A glutamate projecting from a helix sat at the heart of the site, where the starting nanobody surrounded it with aromatic rings and an arginine. The helix belonged to the target, the bacterial putative septation protein SpoVG. Nothing was tested at the bench: the structures and all effects on binding were a model's predictions.

Target sequence: MDITEVRISLRSDAKLKAFVSITFDNCFVIRGLKIIQGANGIFVAMPSRKRKDGEYQDIAHPINNETRRWMEEIILSKYQEVLAASEGTPPSSSSEDDEEGEDSETPPHAVQADKNRGR

Starting nanobody: EVQLVESGGGLVQPGGSLTLSCAASGFTSRPFLLAWYRQAPGKKRELVAGINHYGRTFYADSVKGRFTISRDNAKNSVYLQMNSLRAEDTAVYYCAALAFTGDYRDSEFYWGQGTLVTVSS

Here is the predicted structure of the unmutated complex.
Amino acid sequence: MDITEVRISLRSDAKLKAFVSITFDNCFVIRGLKIIQGANGIFVAMPSRKRKDGEYQDIAHPINNETRRWMEEIILSKYQEVLAASEGTPPSSSSEDDEEGEDSETPPHAVQADKNRGR
Amino acid sequence: EVQLVESGGGLVQPGGSLTLSCAASGFTSRPFLLAWYRQAPGKKRELVAGINHYGRTFYADSVKGRFTISRDNAKNSVYLQMNSLRAEDTAVYYCAALAFTGDYRDSEFYWGQGTLVTVSS
């Protein structure tokens, strides 16, 4: 299984640095990954969705550390490439950044204060 | 304990060539990206070229076609061949490595001391 494409959509934000999509073997795409500024550096967050109980659940993710590191190394290397290509021009807001219906900026462990808000 | 040691800088005429070298050692988690950055006086440090662990290379637009990054895994080294040098290439060039830190998934850059390249008549 190979990653055959990584798409990086840069954000002008202190924490959410980019949206990411990855294509495996030229035939399967995962969207909604994010690059997040953590306390000690940048990391990759897996796509997730908010459940009815207000908690977030990853919907696509590696199941072992070796696969997670492999994915993250490729993604974070591509991020540096894209970042360098954009340094003469500010990243523009593009519609790709909004393709997820909820493009949550919430860090993976951030608690939304509106728990029990109802819908 | 992590060391990145650059060499090969110097004074060169416009249109000339230089090769920069960087020896990397002391990493507990192997770097997944090796890169060259440069910083001219009064300017921000900028990427020049990168090569990831899987062999993919990339370049700043200002150096494409003139500079080539390469690596030698046996010597744990990364190189920058600089051709057709111009006055605007004058800068301190830094070797950089990106690697994961500790048990957490955060990644961090490690930097060498820099080597000066001066392009002047």

That glutamate was target Glu73. Farther along the helix, target Gln80 and Glu81 also met the nanobody, while CDR3 reached a strand at target Ile42. Every mutation was made in the binder, on the best design so far, here called the parent sequence.

Leu33Val shortened a CDR1 side chain that lay against target Gln80. The variant was predicted to bind far worse and was dropped. It could not be placed reliably on the target, so there were no new contacts to inspect, but valine may have lacked the reach to cover the glutamine.

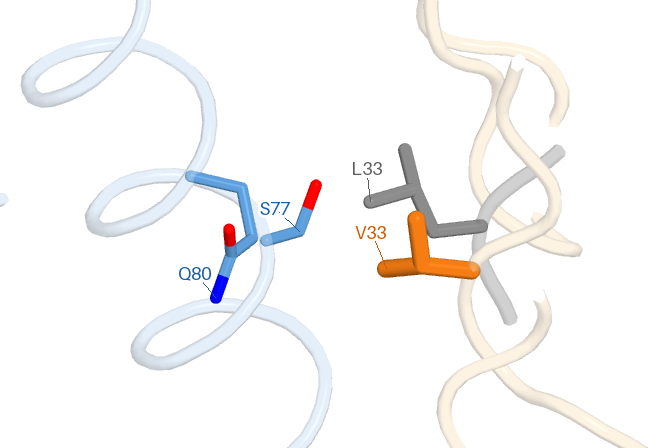
Leu33Val is shown near target Ser77 and Gln80, with the old side chain gray, the new one orange and target residues blue. Dashes in these pictures mark polar contacts in a single prediction; the text goes by what most predictions agree on, which may be fewer bonds.

Tyr54Asn/Phe100His changed two rings facing the helix. In CDR2, Tyr54 had touched target Trp70 and Ile74 and hydrogen-bonded to Glu73; in CDR3, Phe100 had covered target Glu72, Glu73 and Leu76. Predicted binding was much weaker, with no trustworthy pose. Lost hydrophobic surface was a plausible cause, though neither mutation could be blamed alone.

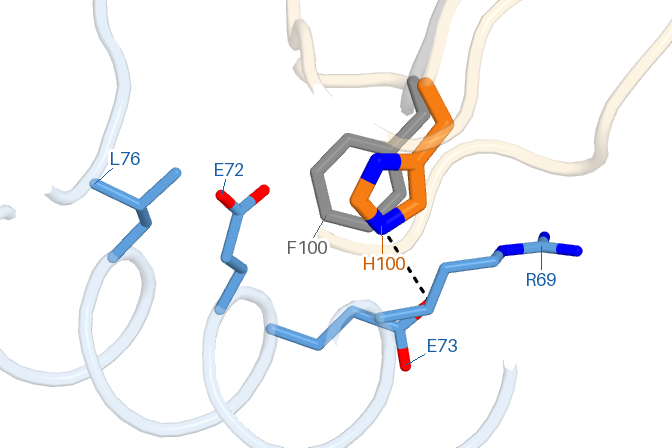
Phe100His is shown with target Arg69, Glu72, Glu73 and Leu76.

Phe100Ser/Arg105Ser replaced the same phenylalanine and a CDR3 arginine that only grazed target Ile42 and Phe43. By the score, this variant was far inferior, and its placement was uncertain. Since the arginine had made so little contact, the missing ring seemed the likelier explanation.

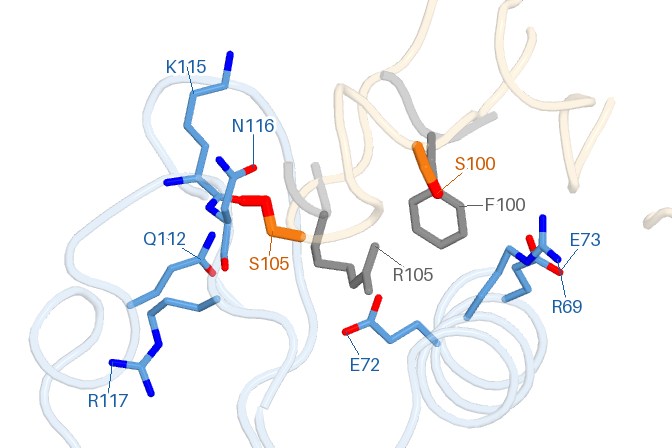
Phe100Ser/Arg105Ser is shown with target Arg69, Glu72, Glu73, Gln112, Lys115, Asn116 and Arg117.

Asp106Tyr/Ser107Ala altered CDR3 beside the strand. Binder Asp106 had rested on target Asn40 and Gly41, and binder Ser107 had bonded to the backbone of target Ile42 through both main chain and hydroxyl. The modelled interaction got stronger, and this became the parent sequence.

The tyrosine kept the aspartate's contacts, added target Phe43 and hydrogen-bonded to target Asp114. Alanine preserved the main-chain bond, which needs no hydroxyl. Elsewhere, binder Tyr37 gained a hydrogen bond to target Gln80, while binder Arg30 lost its salt bridge to target Glu73 and binder Phe100 left target Leu76. The added aromatic packing probably helped outweigh those losses, although the mutations were not tried separately.

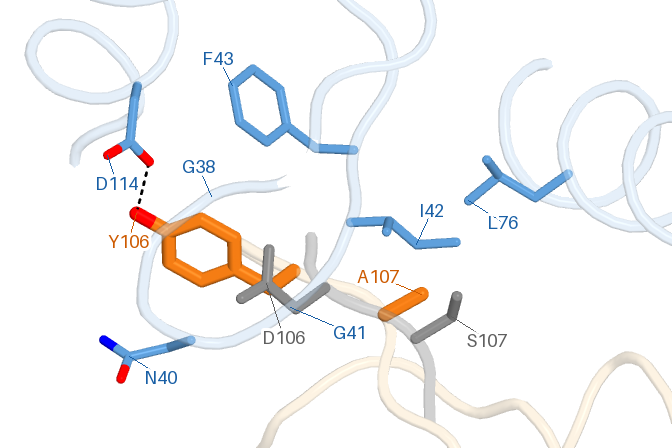
Asp106Tyr/Ser107Ala is shown with target Gly38, Asn40, Gly41, Ile42, Phe43, Leu76 and Asp114.

Phe100Trp enlarged the ring that now lay on target Arg69, Glu72 and Glu73. It was predicted to strengthen binding and was carried forward. Tryptophan covered both glutamates, recovered target Leu76 and hydrogen-bonded to Glu73, although binder Tyr37 lost its bond to target Gln80. An indole offers a broad nonpolar face together with an NH donor, which likely suited this mix of leucine and acids.

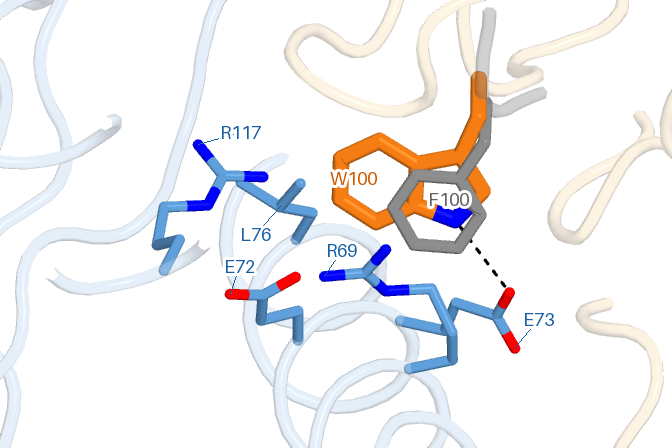
Phe100Trp is shown with target Arg69, Glu72, Glu73, Leu76 and Arg117.

Asn52Ile/Phe58Ile changed CDR2 residues that touched target Ser77 and Glu81, respectively. Predicted binding fell far below that of the parent sequence. Each isoleucine kept its predecessor's partner, so the contacts did not explain the drop.

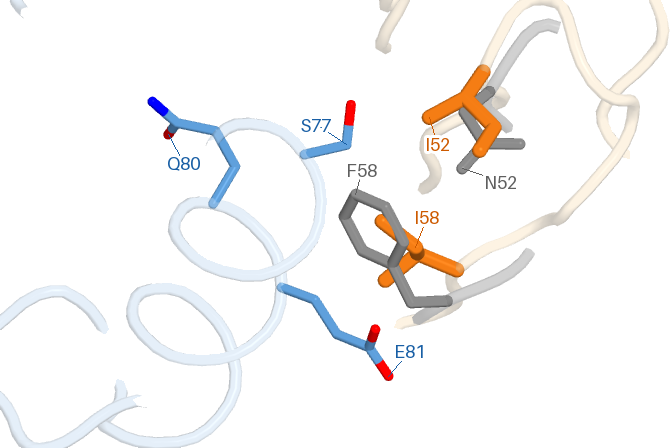
Asn52Ile/Phe58Ile is shown with target Ser77, Gln80 and Glu81.

Phe32Ser removed a CDR1 ring seated on target Glu73 and Leu76. The modelled interaction became much weaker. The nanobody adopted a different pose, with serine just brushing target Gln80, which suggested that the ring had helped fix its position on the helix.

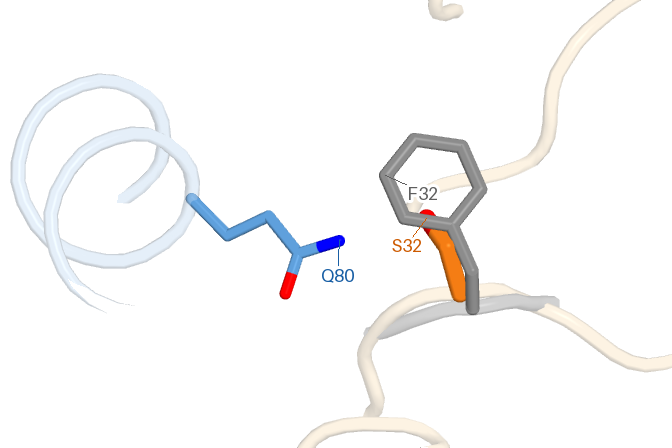
Phe32Ser is shown near target Gln80, with the old binder laid onto the new pose.

Phe32Arg/Glu108Leu put a positive charge in place of that ring and replaced a CDR3 glutamate that scarcely reached target Asn40. This pair was predicted to weaken binding greatly, and no dependable pose emerged. Arginine could in principle pair with target Glu73, but it may have been a poor substitute for a ring against Leu76.

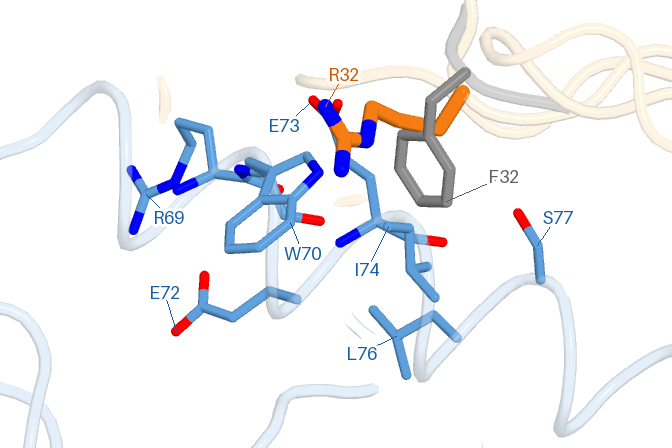
Phe32Arg is shown laid onto the earlier pose, with target Arg69, Trp70, Glu72, Glu73, Ile74, Leu76 and Ser77.

Tyr106Arg/Phe109Tyr changed the CDR3 tyrosine lying on target Asn40, Gly41 and Phe43, and the phenylalanine against target Gln80. The variant was inferior by the score. Both new residues kept those partners, and binder Glu108 gained contact with target Asn40, but binder Trp100 slipped off target Leu76. That slip, or a looser fit of flexible arginine against the strand, could have accounted for the decline.

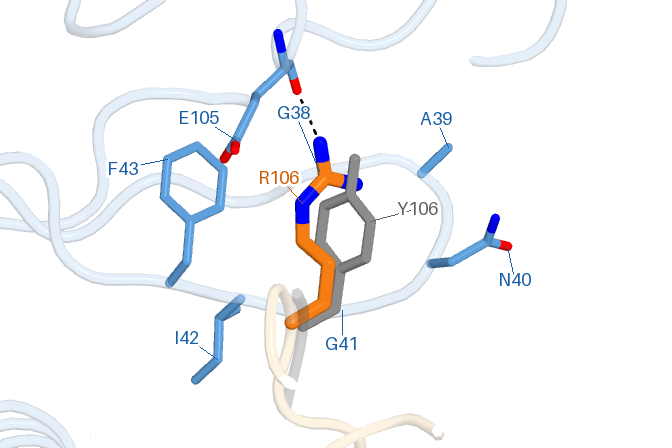
Tyr106Arg is shown with target Gly38, Ala39, Asn40, Gly41, Ile42, Phe43 and Glu105.

Gly102Pro/Tyr104Gly altered the middle of CDR3, where Gly102 had no lasting contact and Tyr104 leaned on target Arg69. Predicted binding was stronger, and both mutations joined the parent sequence.

Proline likewise found no steady partner, but the backbone of binder Gly104 hydrogen-bonded to target Arg69. Binder Arg105 and Tyr106 now reached target Pro107, and binder Tyr54 added packing against target Glu73. Proline restricts a backbone whereas glycine frees it, so together they may have let the loop settle into a better-fitting shape.

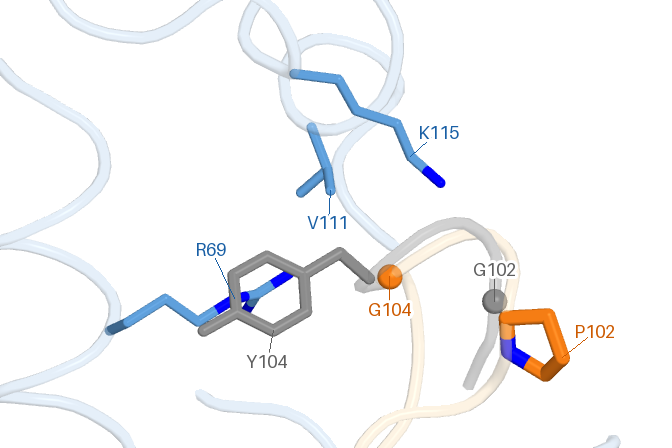
Gly102Pro/Tyr104Gly is shown with target Arg69, Val111 and Lys115, the old binder laid onto the new pose.

Phe58Arg exchanged the CDR2 ring on target Glu81 for a positive side chain. The nanobody was predicted to bind much worse. Arginine did form a salt bridge with that glutamate, but it also came close to the like charge of target Lys78. The pose shifted, and binder Asn52 lost target Ser77. Binder Arg56 had already paired with the glutamate, so a second cation probably offered too little to repay the loss of the ring.

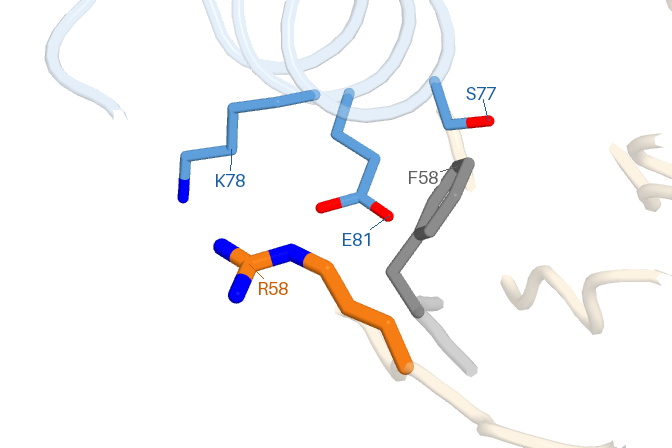
Phe58Arg is shown with target Ser77, Lys78 and Glu81.

Phe32Ile/Tyr54Gly replaced the ring on target Glu73 and Leu76 and removed the one spanning target Trp70, Glu73 and Ile74. The modelled interaction got weaker. In a shifted pose, isoleucine held only the glutamate, glycine made no consistent contact, and binder Leu33 and Asn52 came away from target Ser77. Thinner coverage of the helix was the likely cost.

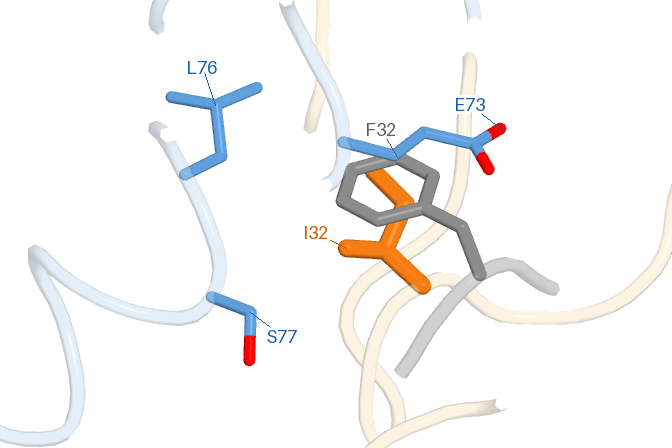
Phe32Ile is shown with target Glu73, Leu76 and Ser77.

Phe32Lys/Phe58Asn substituted polar side chains for the CDR1 ring on target Glu73 and Leu76 and the CDR2 ring on target Glu81. It proved far inferior by the score, and the model gave no credible arrangement of the complex. These glutamates seemed better served by rings along their nonpolar stems than by charged or polar replacements.

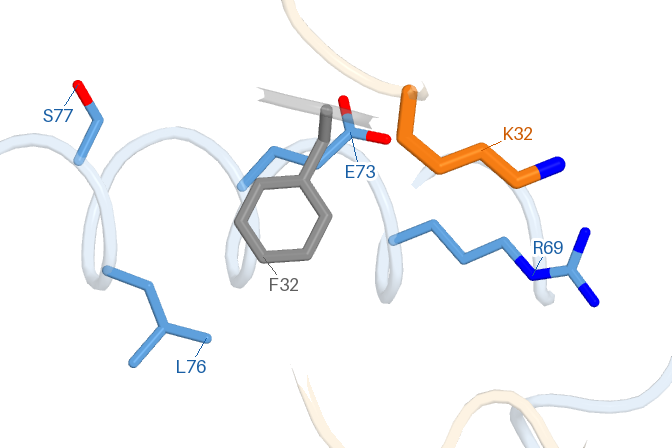
Phe32Lys is shown with target Arg69, Glu73, Leu76 and Ser77.

Phe32Ile/Tyr54Asn changed the rings that flanked target Glu73, one reaching Leu76 and the other Trp70 and Ile74. This variant was predicted to bind worse than the parent sequence. Isoleucine again missed target Leu76, and asparagine, like glycine before it, found no stable partner. Although an amide can donate a hydrogen bond, this one was presumably too short to stand in for tyrosine.

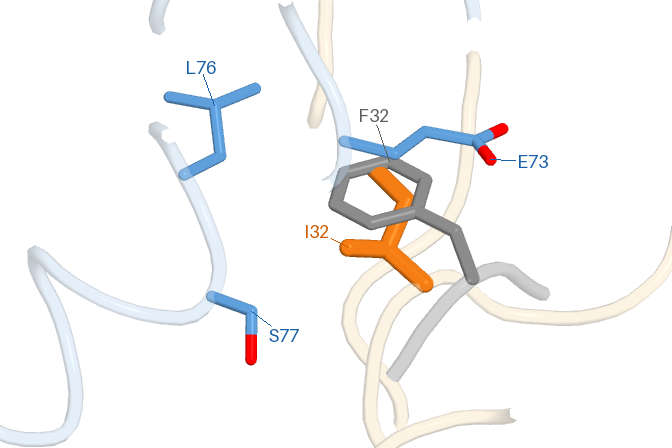
Phe32Ile is shown beside target Glu73, Leu76 and Ser77.

Leu98Thr/Trp100Met altered the CDR3 leucine against target Gln80 and the tryptophan that by now spanned target Arg69, Glu72, Glu73 and Leu76. Predicted binding weakened sharply. Threonine added a hydrogen bond to the glutamine, but methionine only skimmed the glutamates, the pose moved, and binder Gly104 lost its bond to target Arg69. The new polar contact apparently could not make up for the indole.

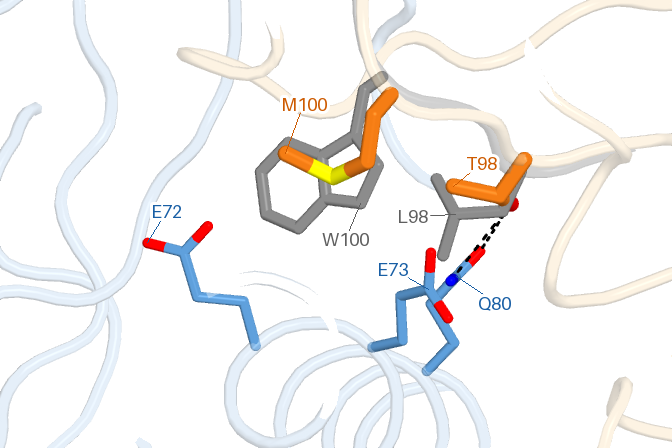
Leu98Thr/Trp100Met is shown with target Glu72, Glu73 and Gln80, the old binder laid onto the new pose.

Phe32Tyr/Pro102Arg added a hydroxyl to the ring on target Glu73 and Leu76 and replaced the proline, which had no regular partner. The modelled interaction was far weaker. Tyrosine kept the ring's contacts and arginine made no steady ones, but the pose shifted and binder Leu33 and Asn52 lost target Ser77. New hydrogen bonds to target Arg68 and Gln80 did not compensate. Crowding by the hydroxyl or a loosened CDR3 could have been responsible.

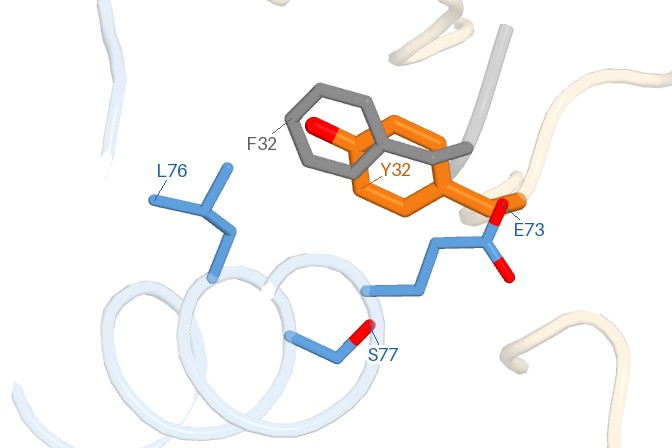
Phe32Tyr is shown with target Glu73, Leu76 and Ser77.

Phe32His/Tyr106Phe made the same CDR1 ring smaller and more polar, and took the hydroxyl from the tyrosine on target Gly38, Asn40, Gly41, Phe43 and Pro107. These mutations were predicted to weaken binding severely, leaving the pose unresolved. Earlier results at binder position 32 made histidine a suspect, but a role for the hydroxyl could not be excluded.

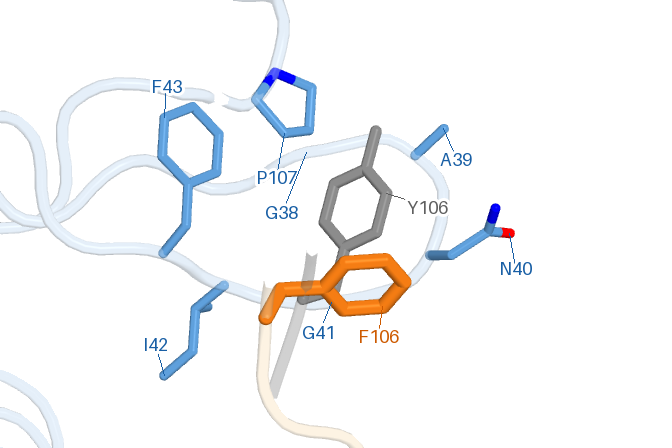
Tyr106Phe is shown laid onto the earlier pose, with target Gly38, Ala39, Asn40, Gly41, Ile42, Phe43 and Pro107.

The best design overall carried Phe100Trp/Gly102Pro/Tyr104Gly/Asp106Tyr/Ser107Ala. It was predicted to bind far better than the starting nanobody, and its interface was modelled with confidence.

Final nanobody: EVQLVESGGGLVQPGGSLTLSCAASGFTSRPFLLAWYRQAPGKKRELVAGINHYGRTFYADSVKGRFTISRDNAKNSVYLQMNSLRAEDTAVYYCAALAWTPDGRYAEFYWGQGTLVTVSS

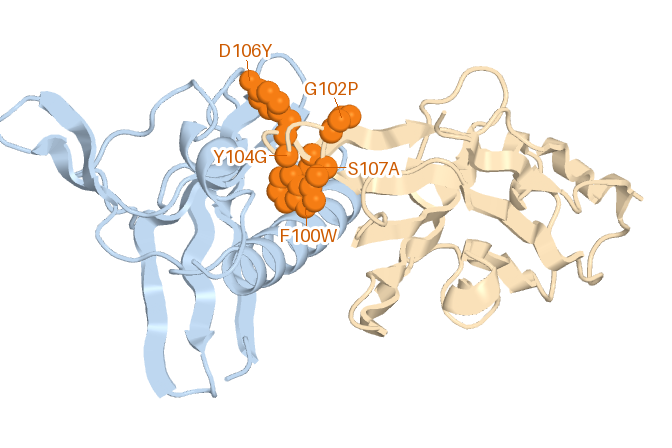
The whole final complex is shown with the target pale blue, the binder pale orange and the side chains that differ from the start as orange spheres.

Taken together, the predictions favored aromatic side chains around target Glu73: binder Phe32 and Trp100 reaching target Leu76, and binder Tyr54 covering target Trp70 and Ile74. The binder's tryptophan and tyrosine also hydrogen-bonded to the glutamate, and Phe100Trp was the only gain traced to a single mutation. Farther along the helix, the preferred design kept binder Leu33, Leu98 and Phe109 around target Gln80, binder Asn52 on target Ser77, and binder Phe58 and Arg56 on target Glu81. In CDR3, the predictions favored Pro102 with Gly104, and Tyr106 against target Phe43 with a small Ala107 bonded through its backbone to target Ile42.

They disfavored shortening binder Leu33 or trading interface rings for small, flexible or charged side chains, even when a salt bridge was gained. Every variant that altered binder Phe32 fared worse, though most carried a second mutation. For all its glutamates, this helix was predicted to prefer broad, close packing to added positive charge.